Student: An arginine stands out on this acyl carrier protein from Actinomycetes, sitting between two prolines where a loop meets a helix. How should an antibody Fv engage that site?

The target is: MNQTQQPSPSRTDGTDGPAGGHPAGGRPTAGAVTGWVLAFLAELLDVSPDEIDPATPLDELGVDSATVLVMCAGLAAEFGIPVRPRDVLDHFTADAVGEHLSAPLPAGV

The starting Fv is: VH: EVTLKESGPALVKPTQTLTLTCTFSGFSLTTKDIDVGWIRQPPGKALEWLANIHYNDKKYYNPSLKNRLTISKDTSKNQVVLTMTNMDPVDTATYYCAREDRTAFDVWGQGTMVTVSS VL: DIQMTQSPSSLSASVGDRVTITCLASEDISYVLAWYQQKPGKAPKLLIYAASSLQSGVPSRFSGSGSGTDYTLTISSLQPEDFATYYCQQLYLEPYTFGGGTKVEIK

Tutor: That arginine is R84. All structures and outcomes here are computed predictions, with no measured affinities behind them. Numbering runs sequentially along each chain. Binder residues are marked heavy or light, and unmarked ones are the target's.

Student: What does heavy D33Y do in CDR-H1?

Tutor: The aspartate touches and hydrogen-bonds to H100. The prediction is essentially unchanged, so the parent sequence stays. Tyrosine lies against H91, E99, H100 and A103 and hydrogen-bonds to E99, but this wider contact brings no evident benefit.

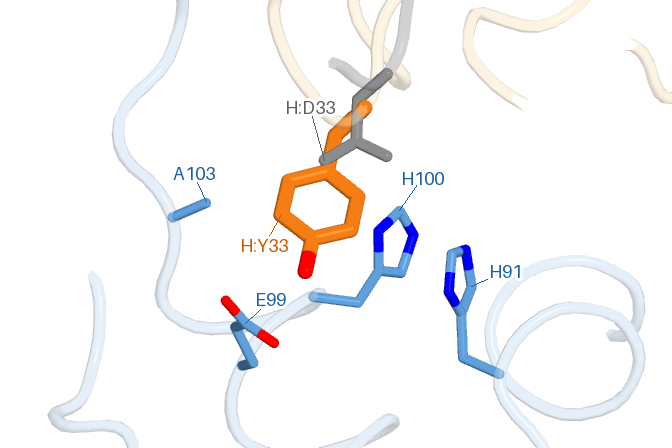
Heavy D33Y, with the old side chain gray, the new one orange, and target H91, E99, H100 and A103 blue. Dashes in these pictures mark polar contacts in a single prediction; the text counts only contacts that most of the models share.

Student: And heavy E100Q with light Y92L and E94Q?

Tutor: Heavy E100 forms salt bridges with R84 and R86, light Y92 rests on R84 and P85, and light E94 grazes R86. The predicted loss is large. No reliable pose emerges, so removing charge and a ring beside the arginines is only a plausible cause.

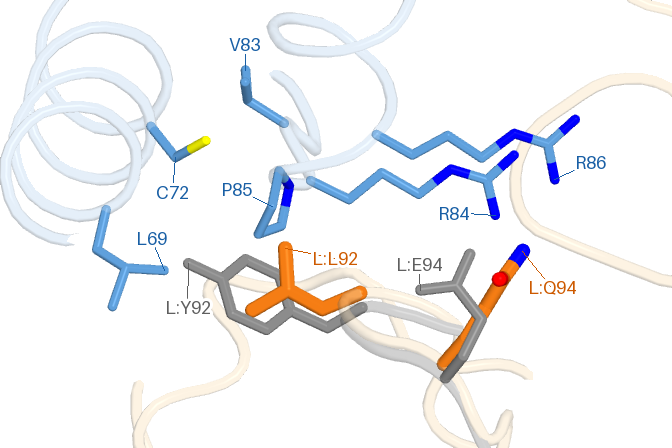
Light Y92L and E94Q overlaid on the parent pose, near target R84, P85 and R86.

Student: What about heavy D35E and T103V with light Y92F?

Tutor: Heavy D35 pairs with R86, heavy T103 skims P82 and L105, and light Y92 meets R84 and P85. A predicted gain makes this the parent sequence. Glutamate keeps the salt bridge, valine settles against P82 and L105, and phenylalanine adds L69 and C72. Shedding hydroxyls probably suits these nonpolar surfaces, though no single mutation can take the credit.

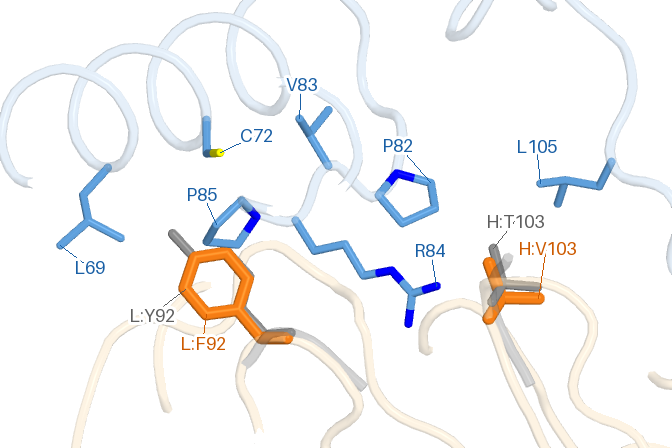
Light Y92F and heavy T103V with target L69, C72, P82 and L105.

Student: How do heavy Y60R and R102F fare?

Tutor: Heavy Y60 touches R86 and hydrogen-bonds to D90. Heavy R102 lies against H100, near R27, with a backbone hydrogen bond to R84. This round brings a large predicted loss. The pose is too uncertain to read, but a new arginine may repel R86.

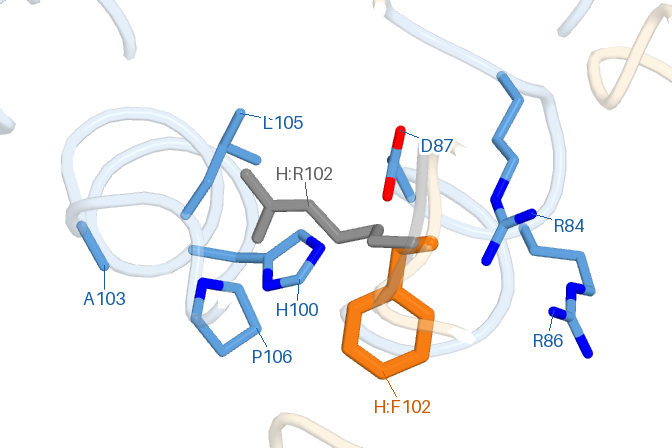
Heavy R102F overlaid on the parent pose, near target R84, H100 and L105.

Student: And light S53I with F92V?

Tutor: Light S53 has no lasting contact, while light F92 covers L69, C72, R84 and P85. A large loss is predicted. Isoleucine also finds no partner, and valine reaches only R84, suggesting it is too small to replace the ring.

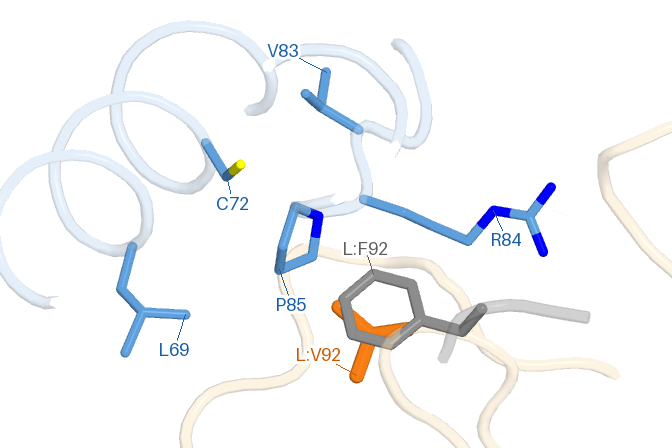
Light F92V with target L69, C72, R84 and P85.

Student: What happens with heavy K32F and R102H?

Tutor: The lysine hydrogen-bonds to H100, and the arginine contacts H100 and R84. Together they give a large predicted loss. Phenylalanine meets H91 and H100, while histidine keeps the backbone bond to R84 and adds a hydrogen bond to D87. However, the binder shifts, and heavy K58 and Y60 lose contacts with D90, which may outweigh those additions.

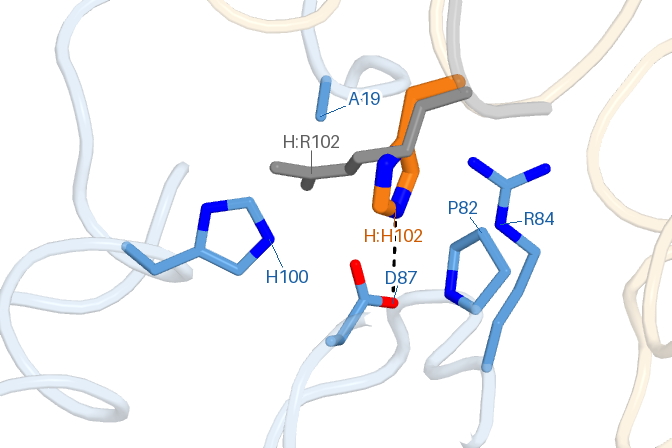
Heavy R102H near target R84, D87 and H100, with the old binder overlaid on the new pose.

Student: What about heavy Y60E with light Y31L?

Tutor: Heavy Y60, in CDR-H2, contacts R86 and D90, while light Y31, in CDR-L1, only brushes P82. The predicted gain is large, and both mutations join the parent sequence. Glutamate forms a salt bridge with R86, leucine nestles against A76, G80, I81 and P82, and neighbouring light S30 now engages C72 and A73. Charge pairing and a closer nonpolar fit could both contribute.

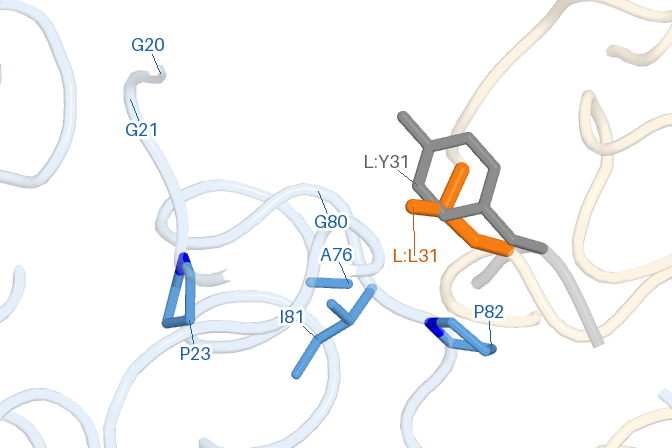
Light Y31L with target A76, G80, I81 and P82.

Student: And heavy R102Y alone?

Tutor: This CDR-H3 arginine now touches H100 and L105 and makes backbone-mediated hydrogen bonds with R84, H100 and A103, while sitting near positively charged R27. The result is a predicted gain, and the mutation is carried forward. The pose shifts, with tyrosine resting on P82 and L105. Nonpolar contact and relief from repulsion seem to outweigh the lost hydrogen bonds.

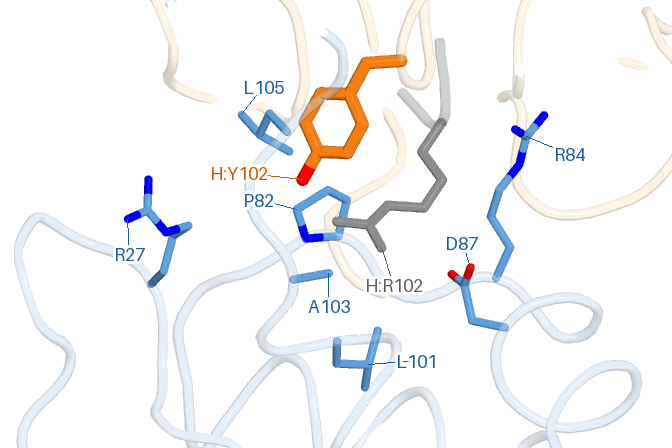
Heavy R102Y with target R27, P82, R84 and L105.

Student: How about heavy H54T with light L31W and A50M?

Tutor: Heavy H54 grazes R86, light L31 fits between A76 and the G80 to P82 stretch, and light A50 touches P82. The combination suffers a large predicted loss. Threonine still grazes R86 and methionine adds P18, but tryptophan keeps only I81 and P82. The binder moves and heavy E60 loses its salt bridge, perhaps because of the added bulk.

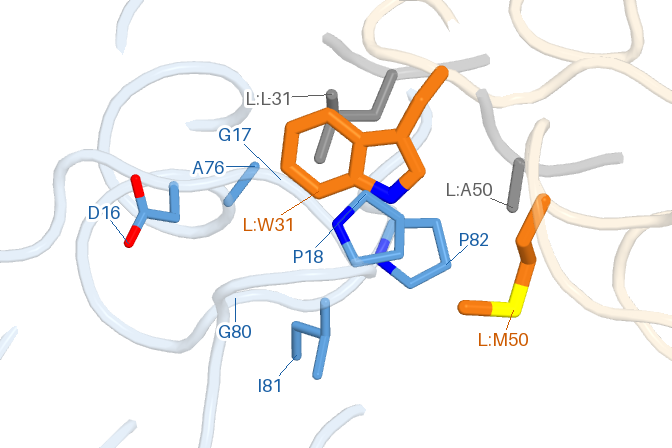
Light L31W and A50M with target P18, A76, I81 and P82.

Student: What does light S30M do?

Tutor: The serine sits against C72 and hydrogen-bonds to the A73 backbone, while its own backbone bonds to that of V83. Replacing it causes a large predicted loss. Methionine touches only A73, light L31 loses A76, and light F92 loses C72. A small polar residue apparently lets this loop sit close.

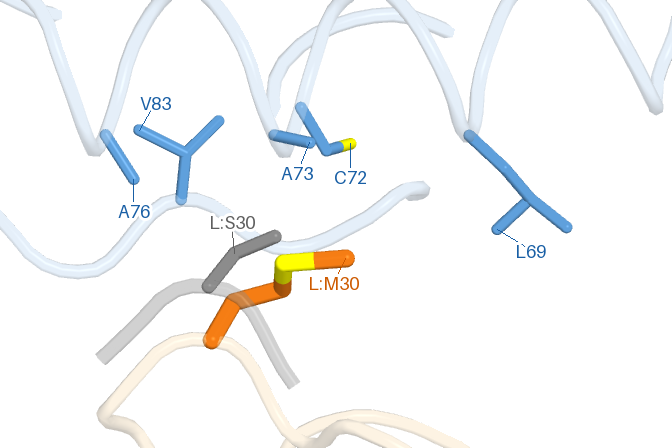
Light S30M with target C72, A73, A76 and V83.

Student: And light L31Y, restoring the starting residue?

Tutor: Leucine contacts A76, G80, I81 and P82. Reverting gives a large predicted loss. Tyrosine retains A76 and P82, but light S30 comes away from C72, A73 and V83. This round isolates the leucine's value, which probably includes seating its neighbour.

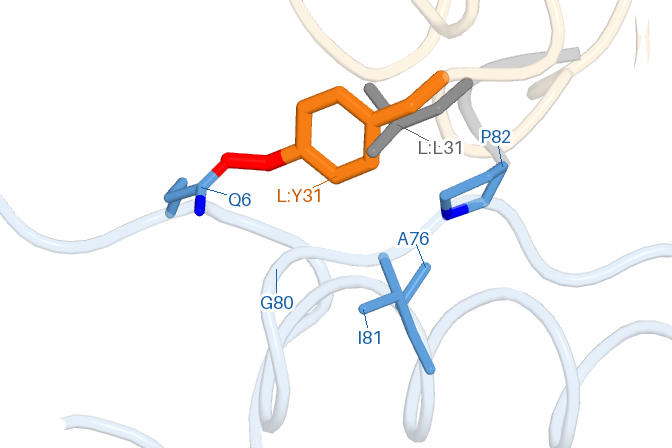
Light L31Y with target A76, G80, I81 and P82.

Student: What about light V32D with F92L?

Tutor: The valine lies along P82, V83 and R84, and the phenylalanine spans L69, C72 and V83 through P85. The prediction is a large loss. There is no dependable pose to inspect, but burying a charge and removing the ring could each be costly.

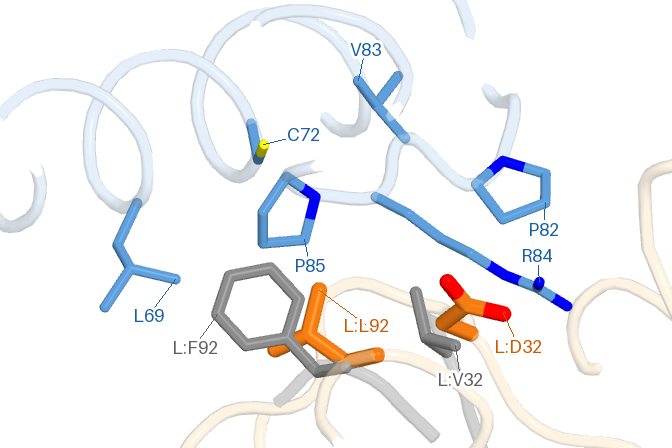
Light F92L and V32D with target L69, C72, P82 and R84.

Student: And light L31N, L91F and F92S together?

Tutor: Light L31 and F92 cover the patches around A76 and C72, and light L91 has a backbone hydrogen bond to R84. A large predicted loss follows. In the shifted pose, asparagine makes no stable contact, the new phenylalanine merely brushes R84, and serine skims R84 and P85. Lost nonpolar contact is a likely cause, though the effects cannot be separated.

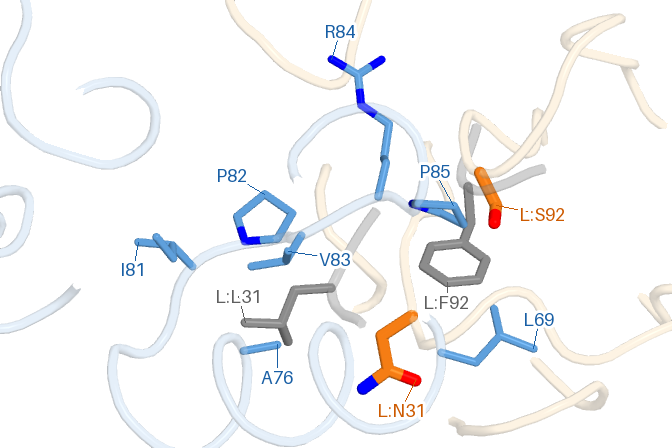
Light F92S and L31N with target L69, A76, P82 and P85.

Student: How does light L31P fare?

Tutor: Again, leucine starts against A76 and G80 through P82. Here the predicted loss is large. Proline hardly reaches A76, the pose moves, and light S30 loses its hold. Although nonpolar, proline may be too short and rigid.

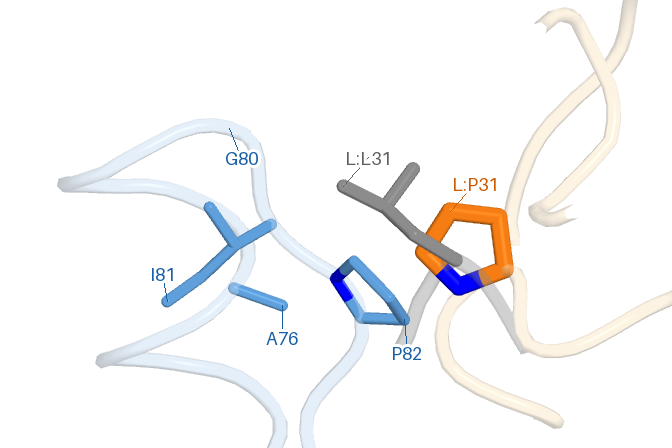
Light L31P with target A76, G80, I81 and P82.

Student: What about heavy E60Y, E100A and Y102W?

Tutor: The glutamates pair with R86 and R84 respectively, and the tyrosine rests on P82 and L105. This is a predicted loss, so the parent sequence stays. Heavy Y60 hydrogen-bonds to R86, alanine has no steady partner, and tryptophan adds R84, D87 and P106. The pose shifts and light L91 loses its bond to R84. The larger ring apparently cannot repay the missing salt bridges.

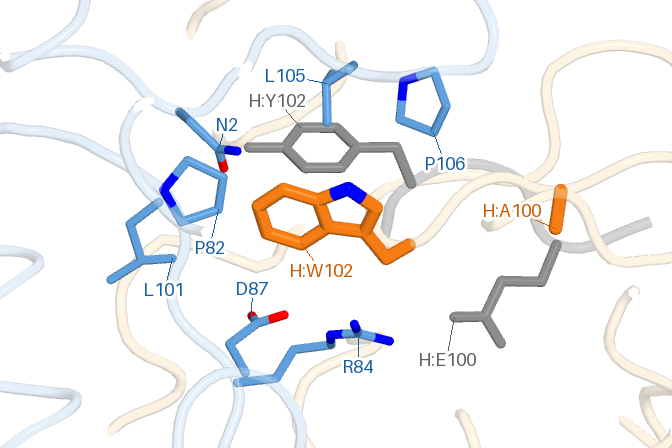
Heavy Y102W and E100A with target P82, R84, D87 and L105.

Student: Which design is best overall?

Tutor: The one carrying heavy D35E, Y60E, R102Y and T103V with light Y31L and Y92F, a large predicted gain over the start.

Its sequence is: VH: EVTLKESGPALVKPTQTLTLTCTFSGFSLTTKDIEVGWIRQPPGKALEWLANIHYNDKKEYNPSLKNRLTISKDTSKNQVVLTMTNMDPVDTATYYCAREDYVAFDVWGQGTMVTVSS VL: DIQMTQSPSSLSASVGDRVTITCLASEDISLVLAWYQQKPGKAPKLLIYAASSLQSGVPSRFSGSGSGTDYTLTISSLQPEDFATYYCQQLFLEPYTFGGGTKVEIK

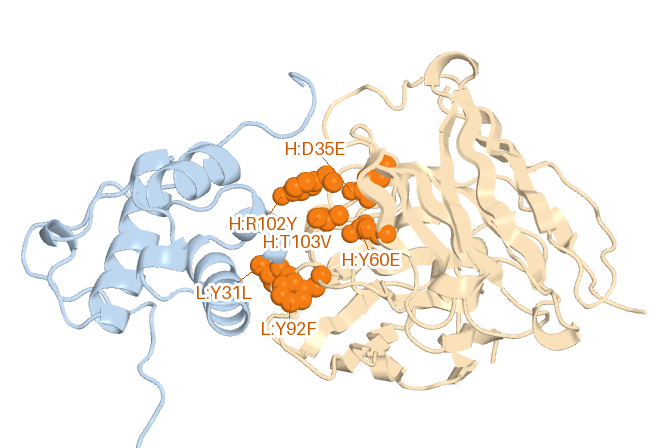
The whole final complex, with the target pale blue, the binder pale orange and the mutated side chains as orange spheres.

Student: So what does this target want from a binder?

Tutor: The predictions favor acidic partners for its arginines, with heavy E35 and E60 facing R86 and heavy E100 facing R84. Hydrogen bonds from the light L91 backbone and light Y96 support them.

Beside those charges, they favor a close, mostly nonpolar fit: small light S30 at C72 and A73, light L31 between A76 and P82, light V32 along V83, aromatic light F92 across L69 and P85, and heavy Y102 and V103 around P82. The evidence is firmest for light S30, light L31 and heavy Y102, which single mutations isolate.

They argue against bulk at light 30, rings at light 31, smaller side chains at light 92, charge on the nonpolar patch, and removing the acids that meet R84 and R86.